# An antibody Fv against ribosome-binding factor A

The starting design was an antibody Fv modelled on a mostly helical face of ribosome-binding factor A from the Patescibacteria group. The structures and binding outcomes described here were all predicted by computation, and none was measured.

Target sequence: MFSRIDRLNELLKREIGEILLKEEDFDRDILVTITEVDVSGDLSEAKVFVSVMPANRRQEIMRSLNSDIYEIQKMLDRKLNIKKVPKIIFYEEKRVEEAGRIEELISKIHKDDS

Starting design: VH: QVQLQQSDAELVKPGASVKISCKASGYSVLNAYMHWAKQKPEQGLEWIGYIKPSNGETKYNEKFKGKATLTADKSSSTAYMQLNSLTSEDSAVYFCKRSGVAHWGQGTTLTVSS VL: DIQMTQSPASLSVSVGETVTITCRASENIDNELAWYQQKQGKSPQLLVYAAYYLADGVPSRFSGSGSGTQYSLKINSLQSEDFGSYYCQHDKNYPLTFGGGTRLEIK

Predicted structure:
Amino acid sequence: MFSRIDRLNELLKREIGEILLKEEDFDRDILVTITEVDVSGDLSEAKVFVSVMPANRRQEIMRSLNSDIYEIQKMLDRKLNIKKVPKIIFYEEKRVEEAGRIEELISKIHKDDS
Amino acid sequence: QVQLQQSDAELVKPGASVKISCKASGYSVLNAYMHWAKQKPEQGLEWIGYIKPSNGETKYNEKFKGKATLTADKSSSTAYMQLNSLTSEDSAVYFCKRSGVAHWGQGTTLTVSS
Amino acid sequence: DIQMTQSPASLSVSVGETVTITCRASENIDNELAWYQQKQGKSPQLLVYAAYYLADGVPSRFSGSGSGTQYSLKINSLQSEDFGSYYCQHDKNYPLTFGGGTRLEIK
């Protein structure tokens, strides 16, 4: 069975995702996805990992998310209606970029086979 | 990230009207409310109201109904506050503040003198 | 309307001391409270949101606490850059209201 922390991780992932989807004002070519939420053992903080496409917009979007953290936290707190919601902090997710880089390198090796 | 630039200080006569602007620049991931506040010397801060530039929705503190009118131009990312029938009691610094940002506009000093 | 009663109105203290500023709301605001710092001639700056969380870049000597109708901002080991005015604000419902402010002066 899933632990209490696992259940909270999935709840936060869903609810934060819904807030961003409903309230977002991203440019049309930007895709922002929450890939993972990692709540601390004492339930005080939650790391929210975010994937941003295209990669060249990632830093700008990450700064904007953390600049808007007060409003996002407020919306989350109201939406969850629980005693204490963990403080959220946005972090960039790099695993998707790394997987794509490996795929690109593999493709180049096959193309250059002689 | 988001920066708020307000119009210059104003010196006006009693009975006149003034229109203060607040231009937002920089990227933001959320649709925002633009709030306005008044601060007189040696007095606290008073919330005037907000406008949501995306749809023009407004809400006013009852104290400022009839005194202040909030508008916005979405295409220029600029919010406006018009103050009517000015008296010496309207002399103050006026701030705009975007929801989701840590900082306020720099303030616009209004001086109403005979 | 929710009234915010902030105390004290002013304090004269020395660098290194610990300061506590309080805000009382006329009704429960469910931790929907922010603390702002304002230096003379400057705009207010967010210190604490949701009653407890430090805004980015705010030193850990600042802390917020409280619940229901009673909230506090504590400054441990005051530094010279901490002098100025402090305001609480609720954002539970409209109208938004501020506490009357606390002027923190060097002794």

Binder residues are marked HC (heavy chain) or LC (light chain), and residues without either mark belong to the target. Numbering is sequential along each chain and follows no antibody scheme.

The HC covered an acidic region. In CDR-H1, HC Y27 lay against F26, D27, E60 and I61, and HC V29 against F26, S64, L65 and D68, while HC L30 and HC N31 reached E23. In CDR-H3, HC R98 formed a salt bridge with D68 and HC S99 touched E71.

The LC covered a more basic region. HC and LC met near Y70, which rested against LC L46 and LC Y49. LC Y53 lay along Q73 and K87, LC D91 paired with K74, and LC E32 paired with R78.

## The HC loops and LC position 53

Trial 1 changed V to F at HC position 29 and N to K at HC position 31. Predicted affinity decreased sharply relative to the starting design, which remained the parent, meaning the best design so far. HC V29 and HC N31 had made backbone hydrogen bonds with D25 and E23, respectively. The variant could not be placed reliably, so its contacts were unknown. A phenyl ring may have been too large for the valine's site beside F26 and L65, but neither replacement was tested alone.

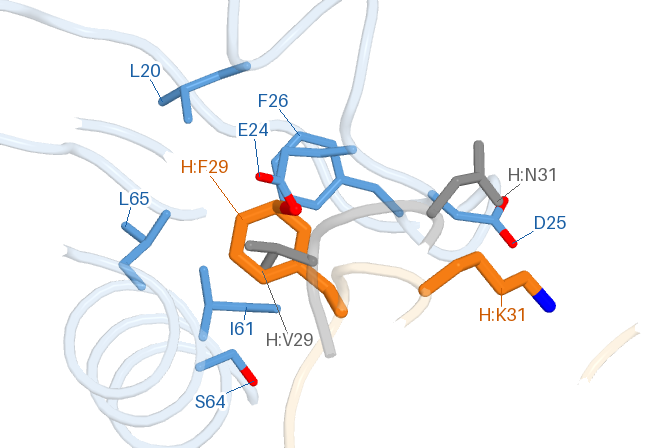
V to F at HC position 29 and N to K at HC position 31 near D25, F26 and L65, with old side chains gray, new ones orange and target residues blue. The close-ups each come from a single predicted structure, whose polar contacts are dashed; the text goes by what most predictions agree on, which may be fewer bonds.

Trial 2 combined three HC replacements: M to W at position 34, S to R at position 99 and G to E at position 100. By the model, this variant was less likely to bind. HC M34 had made no steady target contact, HC S99 had rested on E71, and HC G100 had only grazed it. No dependable pose emerged. The glutamate could have been repelled by E71, or the bulky tryptophan could have disturbed the antibody's own packing.

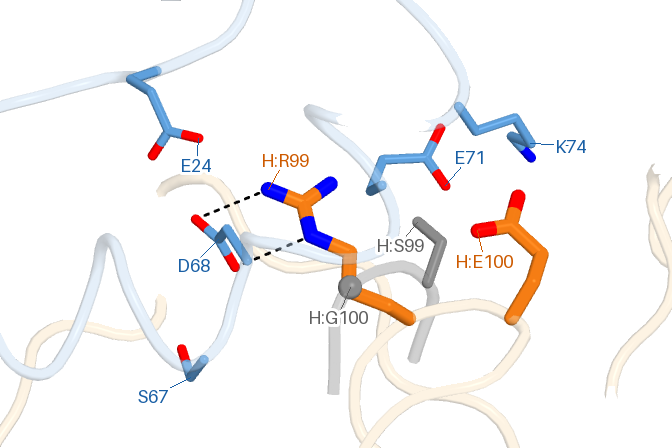
S to R at HC position 99 and G to E at HC position 100, with E24, D68 and E71.

Trial 3 changed Y to K at HC position 27, E to D at LC position 32 and Y to Q at LC position 53. The set was expected to reduce affinity greatly. It removed the aromatic rings lying against F26 and Q73 and shortened the acid that reached R78. Lost packing on both chains was a plausible cause, though the new complex was too uncertain to confirm it.

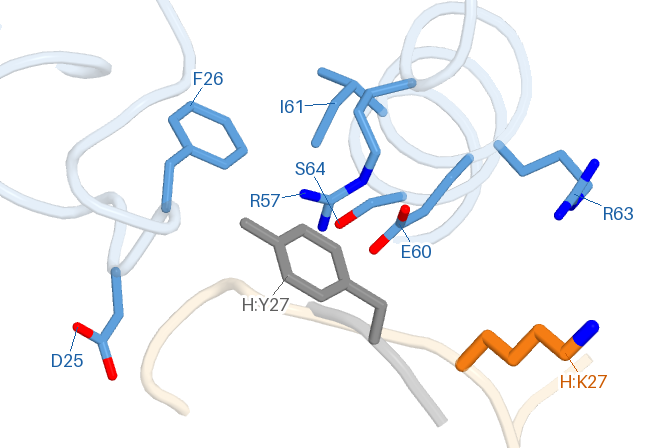
Y to K at HC position 27, with F26, E60, I61 and S64.

Trial 4 introduced N to R at HC position 31, S to R at HC position 99 and Y to R at LC position 53. Predicted affinity increased, and the variant became the parent. LC R53 kept the tyrosine's contact with Q73 and its hydrogen bond to the V85 backbone, while exchanging packing on K87 for a salt bridge with D77. HC R31 touched E23 without the former backbone bond, and HC R99 stayed against E71. Elsewhere, LC Y49 gained K74, while losses included the bridge from HC R98 to D68. The D77 pairing offered a likely explanation, although the trial did not isolate it.

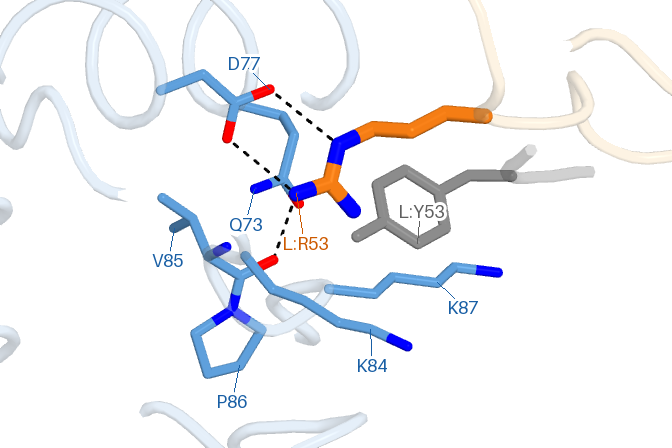
Y to R at LC position 53, with Q73, D77, V85 and K87.

## CDR-H1 and the LC surface around Y70

Trial 5 paired L to Y at HC position 30 with Y to L at LC position 49. The model made binding far less likely. HC L30 had fitted among E23, D68, E71 and I72, and LC Y49 had spanned Y70, Q73 and K74. With no trustworthy pose to inspect, crowding at the first site and loss of a broad, flat ring at the second were both possible.

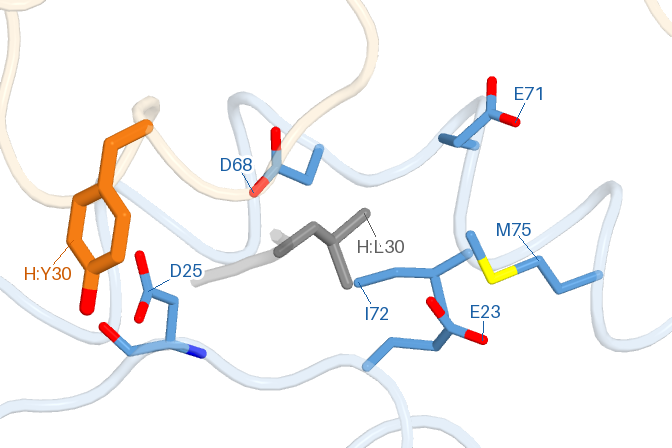
L to Y at HC position 30, laid onto the parent's pose near E23, D68, E71 and I72.

Trial 6 changed R to S at HC position 31, V to I at HC position 101 and R to Y at LC position 53. Predicted affinity decreased. HC S31 recovered the backbone bond with E23, and HC I101 reached Y70, where valine had made no steady contact. LC Y53 returned to K87 but gave up the salt bridge with D77. That charge pair may have been worth more than the contacts gained.

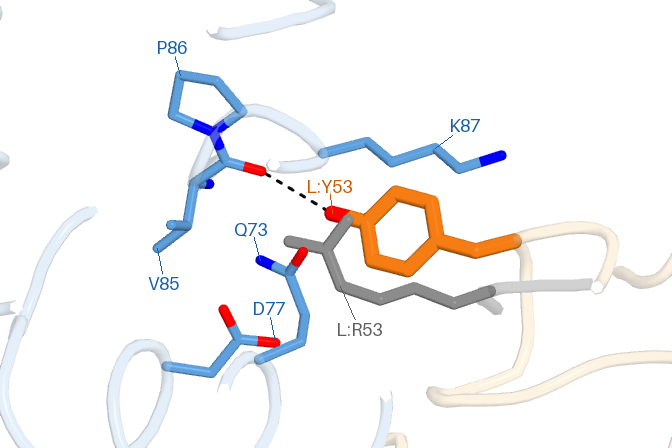
R to Y at LC position 53, with Q73, D77 and K87.

Trial 7 made two LC replacements, Y to H at position 49 and A to I at position 55. Together they were expected to reduce affinity. LC H49 still met Y70 and Q73, but its smaller ring no longer touched K74. LC I55 lay against Y70 as alanine had, finding no new partner. Reduced coverage of the helix may have mattered more than a new contact between HC R31 and D25.

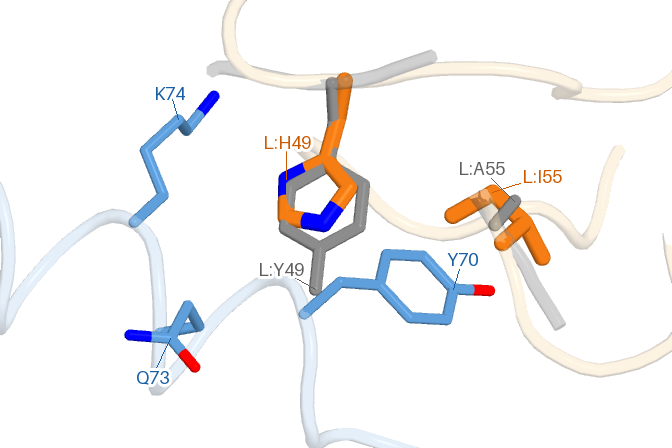
Y to H at LC position 49 and A to I at LC position 55, with Y70, Q73 and K74.

In trial 8, Y to F at HC position 27 and V to A at HC position 29 accompanied Y to V at LC position 49. A large decrease in predicted affinity followed. In the parent, HC Y27 touched E60, HC V29 touched F26 and S64, and LC Y49 covered the Y70 patch. Every replacement removed atoms from a contacting side chain, which may have loosened the fit, but the model found no convincing placement.

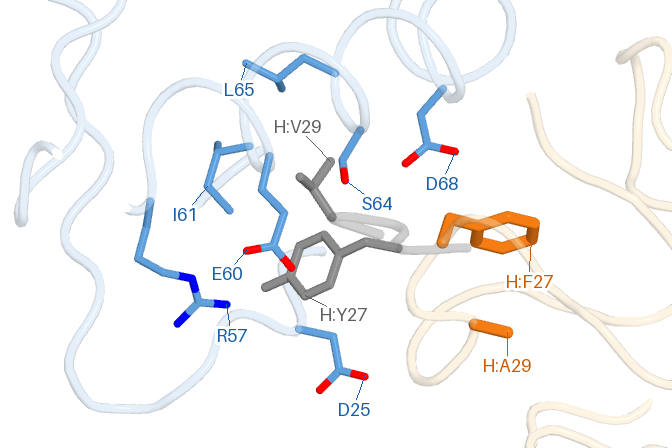
V to A at HC position 29 and Y to F at HC position 27, laid onto the parent's pose near D25, E60 and S64.

Trial 9 changed R to K at HC position 31 and D to F at LC position 56. The pair was expected to enhance affinity, and both were carried forward. HC K31 kept the packing against E23 and added hydrogen bonds to the backbones of K22 and E23, while HC Y27 regained a bond to the D27 backbone. LC F56 retained a backbone bond to Y70 but lost the aspartate's packing there, so the contacts showed no role for its ring. Better seating of CDR-H1 was one possible reason.

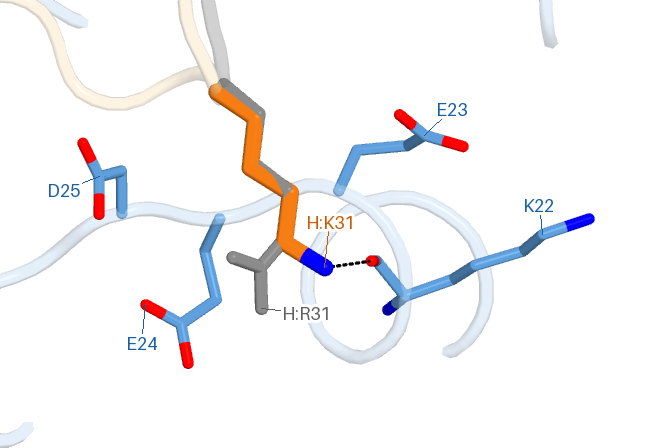
R to K at HC position 31, with K22, E23, E24 and D25.

## HC position 29 and the charged helix surface

Trial 10 combined V to Q at HC position 29 with R to L at LC position 53. Predicted affinity decreased steeply. Glutamine would have put a longer, polar side chain where valine met F26 and L65, and leucine could not have kept the arginine's salt bridge with D77. Both readings came from the parent, because the variant's position was unresolved.

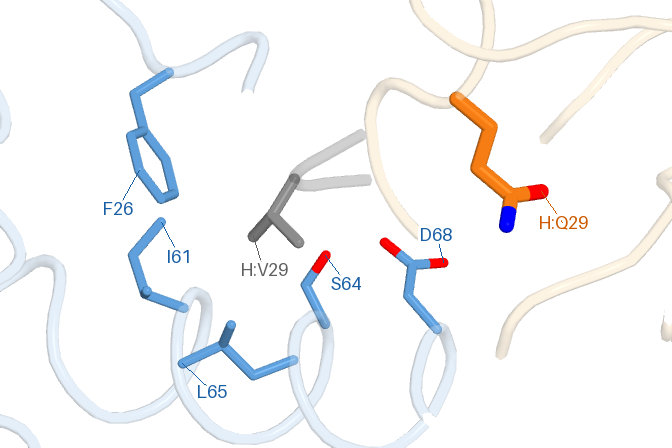
V to Q at HC position 29, laid onto the parent's pose near F26, S64, L65 and D68.

Trial 11 changed Y to L at LC position 52 and D to W at LC position 91. This design was much less likely to bind, by the model. LC Y52 had only brushed V85, whereas LC D91 had formed a salt bridge with K74. Exchanging that acid for a large neutral ring seemed the likelier cause, though there was no reliable structure to check.

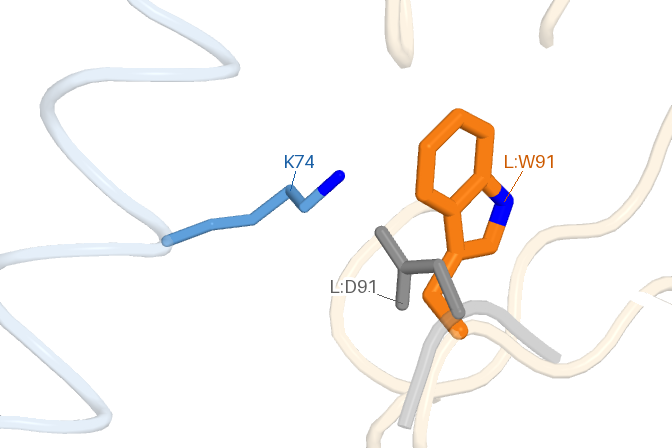
D to W at LC position 91, laid onto the parent's pose beside K74.

Trial 12 tested V to F at HC position 29 with R to K at HC position 99. These replacements were expected to reduce affinity. HC F29 held none of the valine's contacts, and HC Y27 came away from D27, E60 and I61, suggesting that the loop could not seat the larger ring. HC K99 still touched E71 but lacked the salt bridges that the parent's arginine made with E23 and E71. Arginine's broad guanidinium group may have reached these acids more easily.

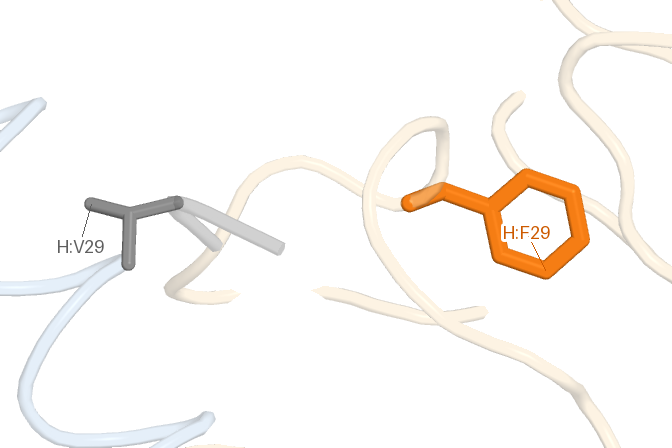
V to F at HC position 29, with the parent laid onto the new pose and no target residue near enough to draw.

## CDR-H3 and the LC contacts from Y70 to R78

Trial 13 changed G to R at HC position 100 and E to D at LC position 32. Predicted affinity increased, making this the new parent. Where glycine had only skimmed the helix, HC R100 formed a salt bridge and a backbone hydrogen bond with E71. LC D32 paired with both K74 and R78, whereas glutamate had paired with R78 alone. The pose also shifted: HC V2 and HC R98 met S67, HC R98 bonded to S64, and HC Y27 lost its hold on D27, I61 and S64. Better charge matching on either chain could have contributed.

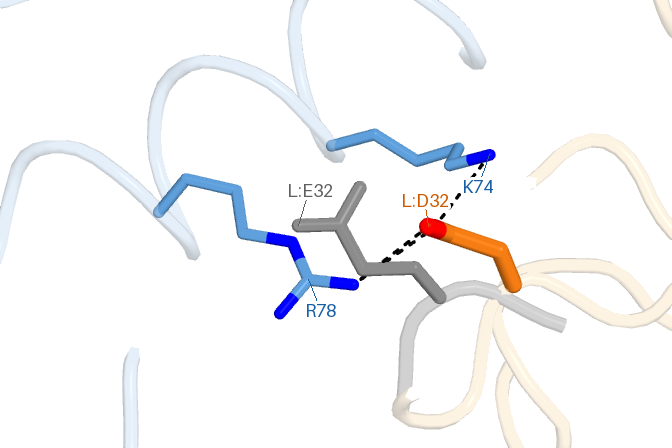
E to D at LC position 32, with K74 and R78.

Trial 14 paired L to T at HC position 30 with Y to L at LC position 49. By the model, binding became far less likely. Neither HC L30 in the shifted parent nor HC T30 touched the target steadily. LC L49 kept Y70 and K74 but lost Q73. LC A55 also left Y70, and HC R100 lost its backbone bond to E71. The tyrosine may therefore have supported neighbouring contacts, although an indirect effect of the threonine remained possible.

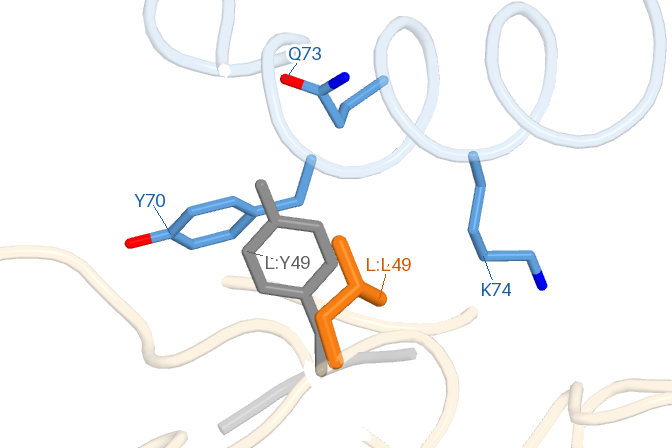
Y to L at LC position 49, with Y70, Q73 and K74.

Trial 15 changed V to I at HC position 29, R to Y at LC position 53 and F to D at LC position 56. Predicted affinity decreased greatly. HC position 29 had no steady contact before or after. LC Y53 hydrogen-bonded to D77 and touched K87, but could not supply the salt bridge. LC D56 lost the backbone bond to Y70, and the links from HC R98 to S64, from the HC R100 backbone to E71 and from LC Y49 to K74 disappeared. The missing charge pair and this wider loosening could both have contributed.

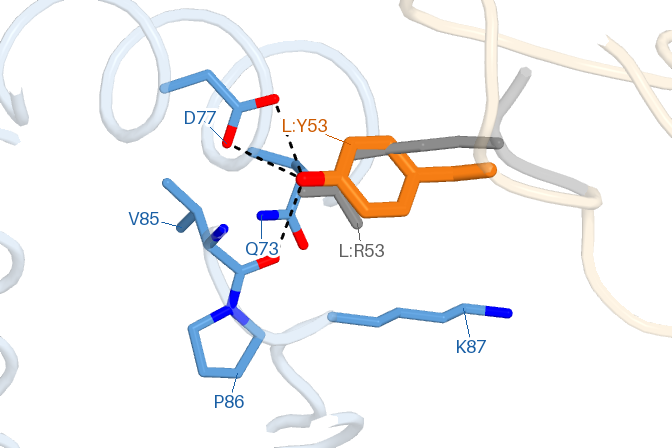
R to Y at LC position 53, with Q73, D77, V85 and K87.

## The whole interface

The best design came from trial 13 and was far more likely to bind than the start, by the model, although its interface was predicted with only moderate confidence. It carried HC K31, HC R99, HC R100, LC D32, LC R53 and LC F56.

Final design: VH: QVQLQQSDAELVKPGASVKISCKASGYSVLKAYMHWAKQKPEQGLEWIGYIKPSNGETKYNEKFKGKATLTADKSSSTAYMQLNSLTSEDSAVYFCKRRRVAHWGQGTTLTVSS VL: DIQMTQSPASLSVSVGETVTITCRASENIDNDLAWYQQKQGKSPQLLVYAAYRLAFGVPSRFSGSGSGTQYSLKINSLQSEDFGSYYCQHDKNYPLTFGGGTRLEIK

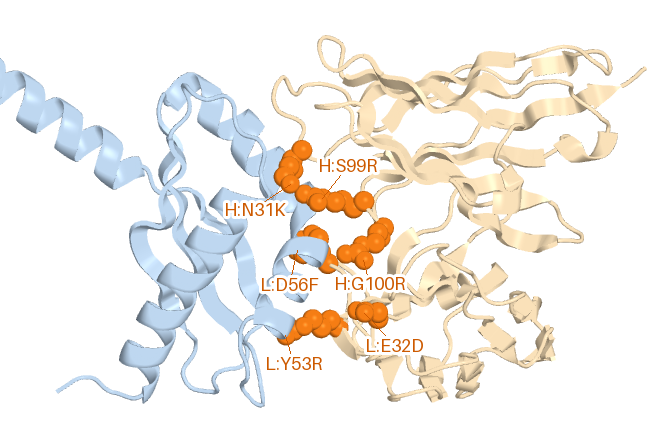
The final complex, with the target pale blue, the binder pale orange and side chains that differ from the start as orange spheres.

The predictions favored a binder that matched the target's charges patch by patch. Arginines at HC positions 98, 99 and 100 faced the acidic group of E24, D68 and E71, with HC K31 beside D25. Aspartates at LC positions 32 and 91 served the basic patch of K74 and R78. At LC position 53, the favored residue was an arginine able to pair with D77. Between these charged sites, Y70 was held by LC L46, LC Y49, LC A55, HC A102 and the backbone of LC F56.

The predictions disfavored every variant that replaced the tyrosine at LC position 49, whether with histidine, leucine or valine. They also disfavored variants that removed LC R53, put tryptophan at LC position 91 or placed an acid at HC position 100. Keeping HC Y27, HC V29 and HC L30 was favored too, though the final contacts did not explain this for the latter two. Because all replacements were tested in combination, these preferences were inferences, best supported where they recurred across trials.